# Nanobody substitutions against an RNase A-like domain from Pandoraea pulmonicola

The nanobody studied here covered a patch of β-strands, adjoining loops and the edge of a helix on an RNase A-like domain-containing protein from Pandoraea pulmonicola. All structures and effects came from comparing predicted complexes, and none was measured.

Target sequence: MSEEDLANRLATSNVSSASTFADRATAETAVSAAVNSNKPAIQSYLSGKSSGYLAIEYTSPTPVGTSLNRGATSATSVNNVRVVITKDPTMSTSYRIVTGYPYQ

Starting nanobody: QVQLVETGGGLVQAGGSLRLSCATSGFDLNLFDTGWYRQAPGKERELVASIDSFGKTYYADSVKGRFTISRDNAKNTISLEMNSLKPDDTAVYYCNIEDPGDDFRTNWGQGTQVTVSS

Predicted starting complex, target first:
């Protein structure tokens, strides 16, 4: 997404920032890294009784995308990734990814 | 899909108060961006108030100091407390839940009508 596309998203939504991964390959790598870096937390969540979601986070050593905060004049490169998962007994992993996004 | 039901609208005199409620299901409200929009006849839908996934609030300038958004994850509700209502606040009010990652946005419901008489 371009910076113009991010600004349009802020104009048409309630999100506090609009963000995008640099490309699909970067997104897949970042999400995989977030999962791999958080395996103990995911396993604890899956074995627990919580029915809610789990948010996991990963900070990449290189930028993974851009973010435009509401009220800002320009987008910035960002390294942080948040992935939200939920339990899903139909999946071989026992969970599915609800969403993933880069953030500042 | 997440189901959203708006209630609490009605007819109120200028200067009065209303509290809107949005019943939700299927999501942990603390992990998503949640908000209230309004649309008056012949106008575009506009964001009125929101709470992001980090708990930060936003209010449109036209409602600052008069409206308060809140959410209660245990009750699955998003609320909008509206004080010092003005005729210009007359609109259909809608809630929604949005993903910061832009993977989904709840569909617009029927909304709840707020009418402020002078």
């Amino acid at each position: 997404m371009s910076e113009e596309d991010l600004a349009n998203r802020l104009a048409t939504s309630n999100v506090s920032s609009a963000s995008t991964f640099a490309d699909r390959a970067t997104a897949e790598t970042a999400v995989s890294a977030a999962v791999n870096s958080n395996k103990p937390a995911i396993q604890s969540y899956l074995s627990g009784k919580s029915s809610g979601y789990l948010a996991i986070e990963y900070t990449s050593p290189t930028p993974v995308g851009t973010s435009l905060n509401r009220g800002a004049t320009s987008a910035t490169s960002v390294n942080n990734v948040r992935v939200v998962i939920t339990k899903d007994p139909t999946m071989s992993t026992s969970y599915r990814i609800v969403t993933g996004y880069p953030y500042q | 899909q997440v189901q959203l039901v708006e209630t609490g609208g009605g007819l109120v005199q200028a200067g009065g108060s209303l509290r809107l409620s949005c019943a939700t299901s299927g999501f942990d409200l603390n992990l998503f961006d949640t908000g209230w929009y309004r649309q008056a006849p012949g106008k575009e839908r506009e964001l009125v108030a929101s709470i992001d996934s980090f708990g930060k609030t936003y209010y449109a300038d036209s409602v600052k100091g008069r409206f308060t958004i809140s959410r209660d994850n245990a009750k699955n509700t998003i609320s909008l407390e509206m004080n010092s209502l003005k005729p210009d606040d007359t609109a259909v009010y809608y809630c929604n839940i949005e993903d910061p990652g832009d993977d989904f946005r709840t569909n617009w419901g029927q909304g709840t009508q707020v009418t402020v008489s002078s």

Residues were numbered sequentially along each chain, without an antibody numbering scheme. Every substitution was made in the nanobody, and each trial was compared with the current lead, the best design up to that point.

## Trial 1: Glu98 to Asp

Glu98 in CDR3 was shortened to Asp. Its earlier contacts were unknown, because the starting design could not be placed reliably on the target.

Predicted affinity rose sharply, and this variant became the current lead. Asp98 formed a salt bridge with target Arg9 and rested against target Val15. Since the charge was unchanged, the shorter reach probably suited the site better.

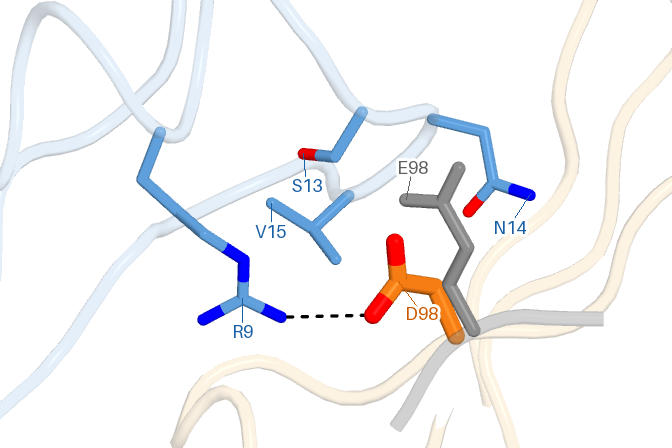
Glu98 to Asp near target Arg9, Ser13, Asn14 and Val15, with the old side chain gray, the new one orange and target residues blue. These views use one predicted model apiece and draw its polar contacts as dashes; only those that persist from model to model count as bonds in the text.

## Trial 2: Phe32 to Val and Ile97 to Arg

Phe32 in CDR1 lay against target Tyr53 and Val98, while Ile97 in CDR3 only grazed target Asn14.

The pair was computed to be highly unfavorable and was dropped. No dependable binding mode remained. Losing the aromatic ring or introducing a long, charged side chain could each have been responsible.

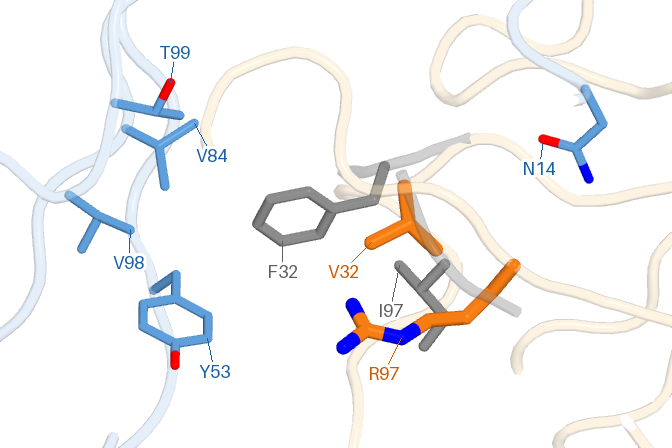
Phe32 to Val and Ile97 to Arg, with target Asn14, Tyr53, Val84, Val98 and Thr99.

## Trial 3: Asp28 to Ser and Asp33 to Ser

In CDR1, Asp28 touched target Gly52 and hydrogen-bonded to the backbone of target Tyr53. Asp33 sat against target Val15.

The calculation favored the change, and both serines were carried forward. Ser28 kept the backbone bond and leaned on Tyr53. Ser33 stayed beside Val15 and hydrogen-bonded to both the backbone and side chain of target Asn14, which framework Tyr37 now also bonded. Binder Phe54 and Arg105 lost contact with target Tyr103 and Ser13, respectively. Better pairing around Asn14 plausibly outweighed those losses, although neither serine was tested alone.

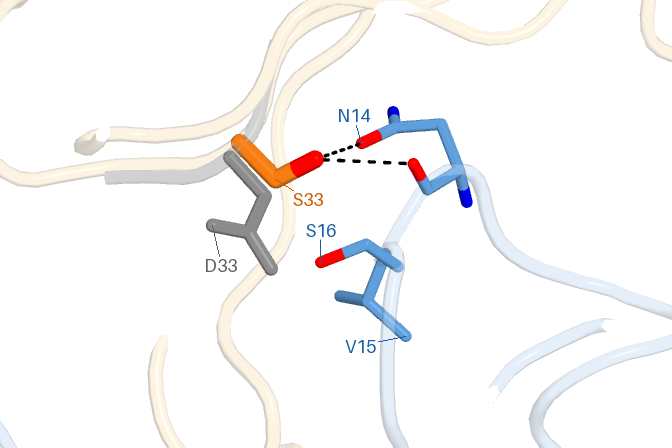
Asp33 to Ser beside target Asn14, Val15 and Ser16.

## Trial 4: Ser33 to Thr

Ser33, hydrogen-bonded to target Asn14 and nestled against Val15, gained a methyl group.

This was predicted to impair binding severely, so Ser33 stayed. The variant had no well-defined position on the target. Threonine retained the hydroxyl, which suggested that its branch crowded the site or turned the hydroxyl away from Asn14.

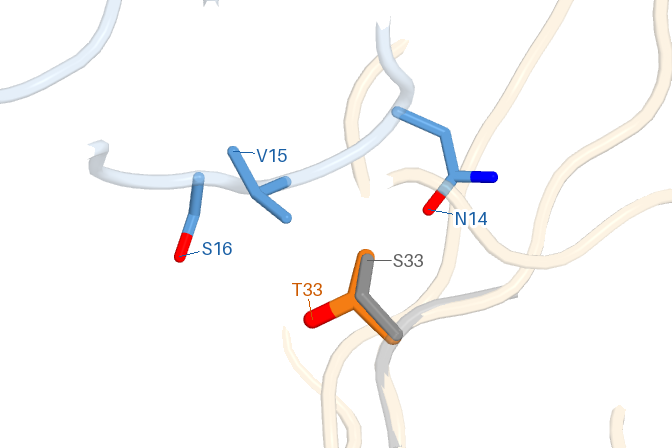
Ser33 to Thr, overlaid on the earlier design's pose, with target Asn14, Val15 and Ser16.

## Trial 5: Leu31 to Gln

Leu31 in CDR1 made nonpolar contact with target Tyr53 and Ala55.

Predicted affinity fell steeply, and leucine was retained. The nanobody shifted: Gln31 bonded to the Ala55 backbone and, through its own backbone, to target Arg82, while binder Gln1 and Gly26 found backbone partners in target Ser51 and Tyr53. However, residue 31 and binder Phe27 both left Tyr53, and Ser33 lost its bonds to target Asn14. The new polar contacts apparently could not replace the original arrangement.

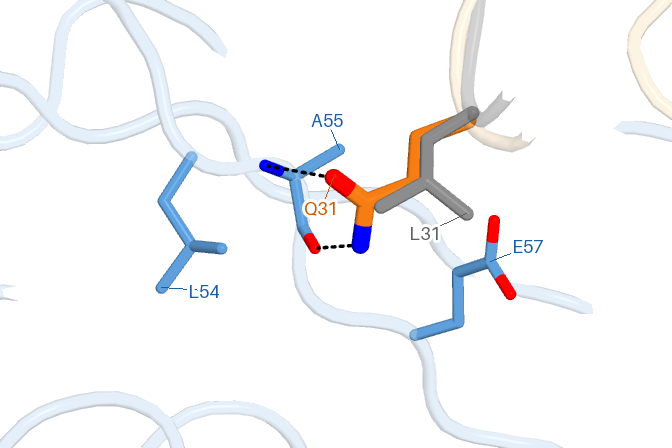
Leu31 to Gln, with the two binders superimposed near target Leu54, Ala55 and Glu57.

## Trial 6: Asp52 to Glu and Asp98 to Ser

Asp52 in CDR2 hydrogen-bonded to target Ser16. In the current lead, Asp98 lay against target Ser13 and Asn14, bonding to the backbone and side chain of the latter.

The calculation strongly disfavored the pair, and it was discarded. Glu52 preserved the Ser16 contact, but Ser98 kept only the bond to the Asn14 side chain. That thinner interaction was a likely cause, though a cost from the longer Glu52 could not be excluded.

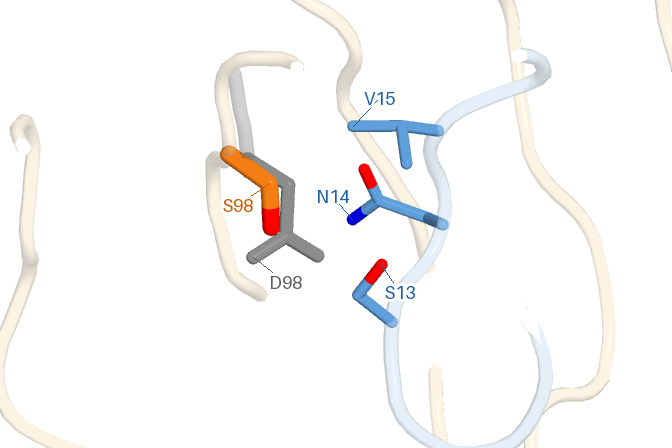
Asp98 to Ser alongside target Ser13, Asn14 and Val15.

## Trial 7: Ser33 to Tyr and Ser53 to Ile

Ser33 engaged target Asn14 and Val15, and Ser53 in CDR2 hydrogen-bonded to target Arg82.

Together these were predicted to impair binding greatly, and both serines remained. The complex could no longer be modelled with confidence. Tyrosine was probably too bulky where even threonine had been disfavored, and isoleucine had no hydroxyl to offer Arg82.

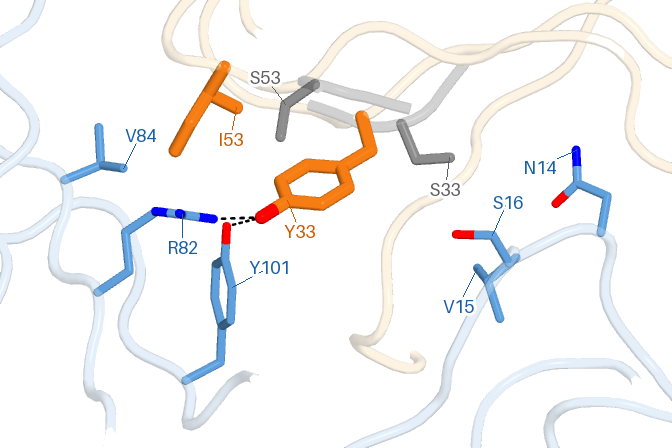
Ser33 to Tyr and Ser53 to Ile among target Asn14, Val15, Ser16, Arg82, Val84 and Tyr101.

## Trial 8: Asn96 to Asp and Asp102 to Glu

In CDR3, Asn96 bonded to target Asn14 through its own backbone, and Asp102 rested against target Arg9.

Predicted affinity fell, leaving the current lead unchanged. Asp96 kept the backbone bond. The backbone of Glu102 bonded to Arg9, while that of binder Pro100 stopped doing so. This exchange may have been a poor one, or the added charge at position 96 may have been costly.

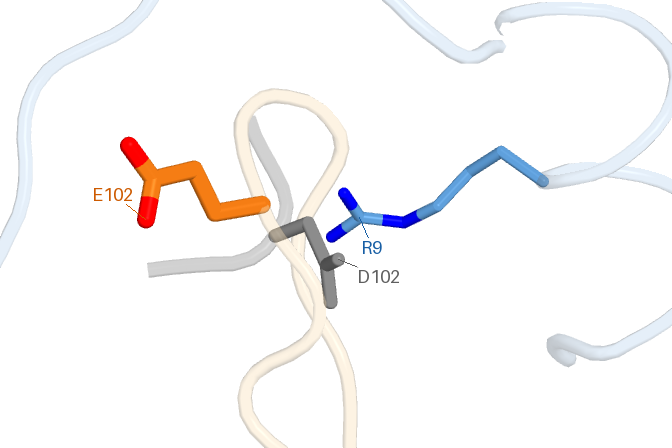
Asp102 to Glu next to target Arg9.

## Trial 9: Gly35 to Thr and Asp99 to Ser

Gly35 in CDR1 had only marginal contact with target Asn14. Asp99 in CDR3 hydrogen-bonded to target Thr99 and lay against target Tyr101.

The combination was computed to be very unfavorable and was set aside. No reliable complex emerged. A branched side chain may not have fitted in place of glycine, and serine may have been too short to reach Thr99.

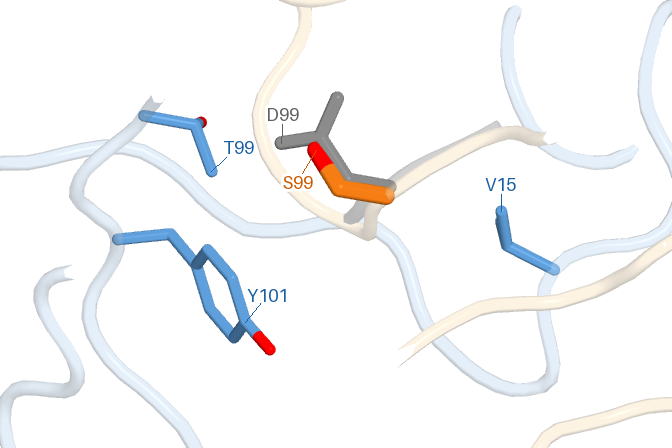
Asp99 to Ser, shown with target Val15, Thr99 and Tyr101.

## Trial 10: Phe27 to Trp and Asp99 to Ile

Phe27 in CDR1 leaned on target Tyr53, while Asp99 touched target Tyr101 and bonded to target Thr99.

Predicted affinity dropped markedly, and neither substitution was kept. Trp27 still met Tyr53, and binder Phe54 regained target Tyr103. Ile99 touched the same neighbors as aspartate but could not form its hydrogen bond. This suggested a need for the carboxylate, consistent with the serine variant, although both trials included another substitution.

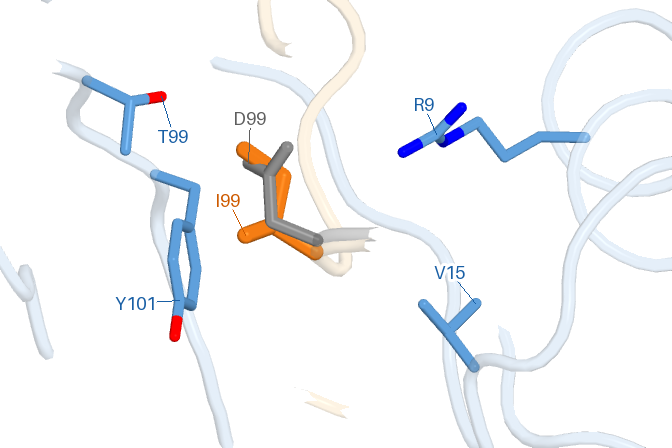
Asp99 to Ile amid target Arg9, Val15, Thr99 and Tyr101.

## Trial 11: Phe32 to Leu and Gly101 to Ser

Phe32 rested on target Tyr53, and Gly101 in CDR3 lightly brushed target Arg9, Ser19 and Tyr101.

The pair was heavily disfavored by the calculation and went no further. The nanobody's placement became uncertain. Leucine may have been a poor replacement for the flat ring, or the loop may have needed a backbone shape that glycine adopts most easily.

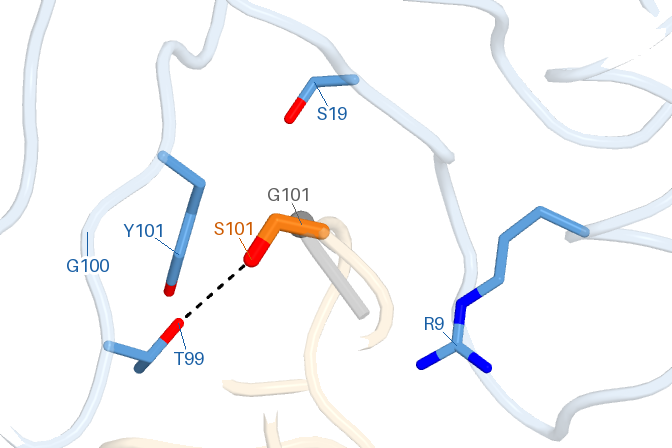
Gly101 to Ser, with target Arg9, Ser19, Thr99, Gly100 and Tyr101.

## Trial 12: Thr34 to Leu

Thr34 in CDR1 made only glancing contact with target Asn14.

Leucine was predicted to impair binding substantially and was not adopted. The variant found no convincing orientation on the target. So faint an original contact explained little, but the larger, nonpolar side chain may have disturbed the loop bearing Ser33.

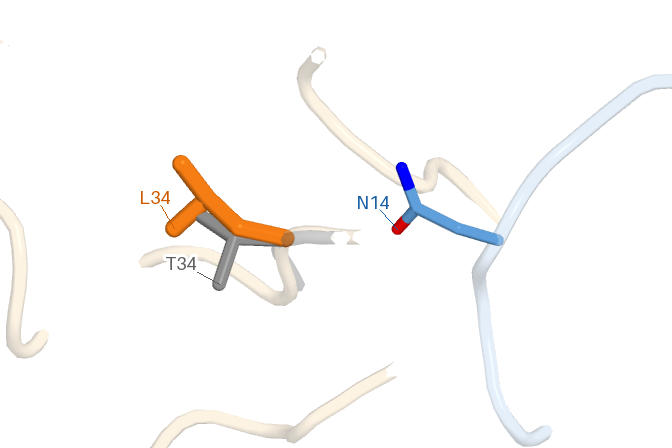
Thr34 to Leu, overlaid on the earlier design's pose beside target Asn14.

## Trial 13: Thr34 to Ser

The same Thr34, at the fringe of target Asn14, lost its methyl group.

Predicted affinity rose, and Ser34 joined the current lead. It hardly contacted Asn14 either, but binder Phe32 now reached target Val98. Taken with the leucine result, this suggested an indirect effect, in which a smaller residue let CDR1 settle more closely.

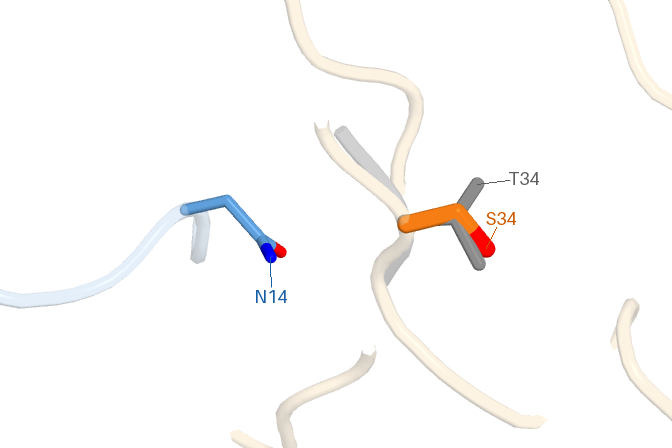
Thr34 to Ser near target Asn14.

## Trial 14: Pro100 to Val and Gly101 to Trp

Pro100 lay against target Tyr101, and its backbone bonded to target Arg9 and the backbone of target Ser19. Gly101 skimmed those same residues.

This was computed to be strongly unfavorable, so the loop was left as it was. No trustworthy pose was obtained. Removing proline's constraint while replacing glycine with a large ring system probably disrupted the shape of CDR3.

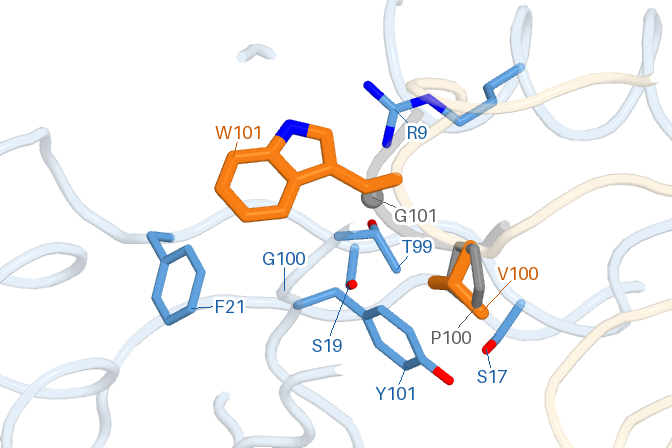
Pro100 to Val and Gly101 to Trp, with target Arg9, Ser17, Ser19, Phe21, Thr99, Gly100 and Tyr101.

## Trial 15: Phe54 to Trp and Phe104 to Tyr

Phe54 in CDR2 rested against target Arg82, and Phe104 in CDR3 against target Val98.

The pair was predicted to improve binding, and both were carried forward. Trp54 kept Arg82 and extended to target Tyr101 and Tyr103, while Tyr104 simply maintained the Val98 contact. The broader indole ring was the likelier source of the gain, though it was not tested separately.

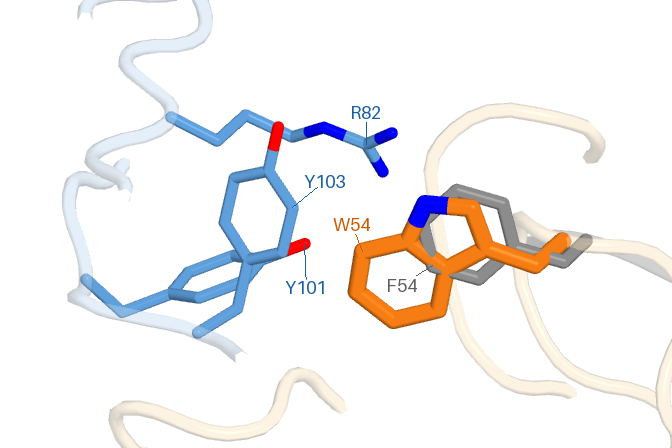
Phe54 to Trp with target Arg82, Tyr101 and Tyr103.

## Trial 16: Phe32 to Ile and Ser50 to Arg

Phe32 spanned target Tyr53 and Val98. Ser50 in CDR2 sat against target Asn14 and bonded to its backbone.

Predicted affinity fell considerably, and the current lead stood. The nanobody took a different pose, with Ile32 on target Val98 and Thr99 but away from Tyr53. Arg50 ended up against the like-charged target Arg96. Arginine probably could not fit serine's place beside Asn14, and the loss of the ring may have contributed.

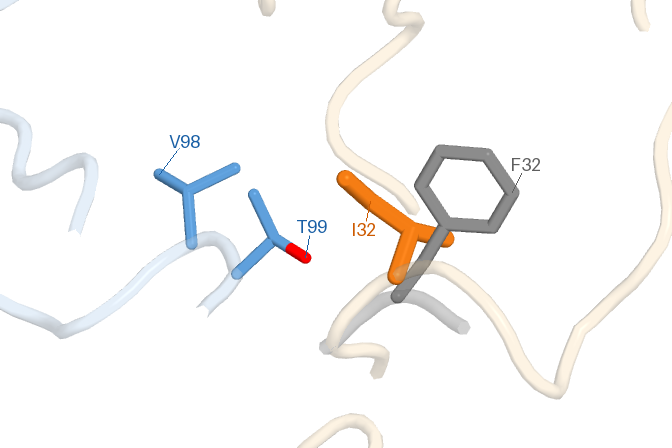
Phe32 to Ile, with the two binders superimposed near target Val98 and Thr99.

## The final design

The best design overall came from trial 15 and carried Asp28 to Ser, Asp33 to Ser, Thr34 to Ser, Phe54 to Trp, Glu98 to Asp and Phe104 to Tyr. Its interface was modelled with confidence, and its predicted affinity was far above that of the start.

Final nanobody: QVQLVETGGGLVQAGGSLRLSCATSGFSLNLFSSGWYRQAPGKERELVASIDSWGKTYYADSVKGRFTISRDNAKNTISLEMNSLKPDDTAVYYCNIDDPGDDYRTNWGQGTQVTVSS

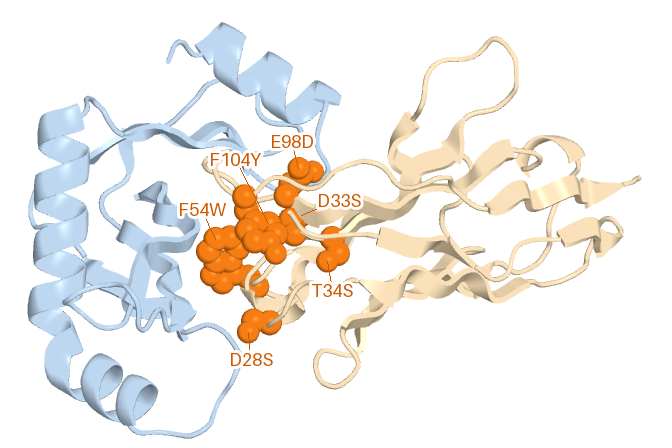
The final complex, with the target pale blue, the binder pale orange and side chains that differ from the start as orange spheres.

## What the target wanted from a binder

The predictions favored close hydrogen bonding around target Asn14, supplied by binder Ser33, Tyr37, Ser50, Asp98 and the backbone of Asn96. Single substitutions supported serine at positions 33 and 34, and aspartate over glutamate at 98.

Nonpolar and aromatic side chains suited the neighboring surface. Binder Leu31 and Phe32 covered target Tyr53, Phe32 and Tyr104 met target Val98, and Trp54 spanned target Arg82, Tyr101 and Tyr103. Short polar residues completed the interface: binder Ser28 bonded to target Tyr53, Asp52 to Ser16, Ser53 to Arg82, and Asp99 and Asp103 to Thr99, while Asp102 formed a salt bridge with Arg9.

The calculations argued against bulkier residues at binder positions 33 and 34 and against polar glutamine at 31. Less directly, because the evidence came from paired substitutions, they disfavored enlarging Gly35 or Ser50, exchanging Phe32 for an aliphatic residue, removing the Asp99 carboxylate, or altering Pro100 and Gly101.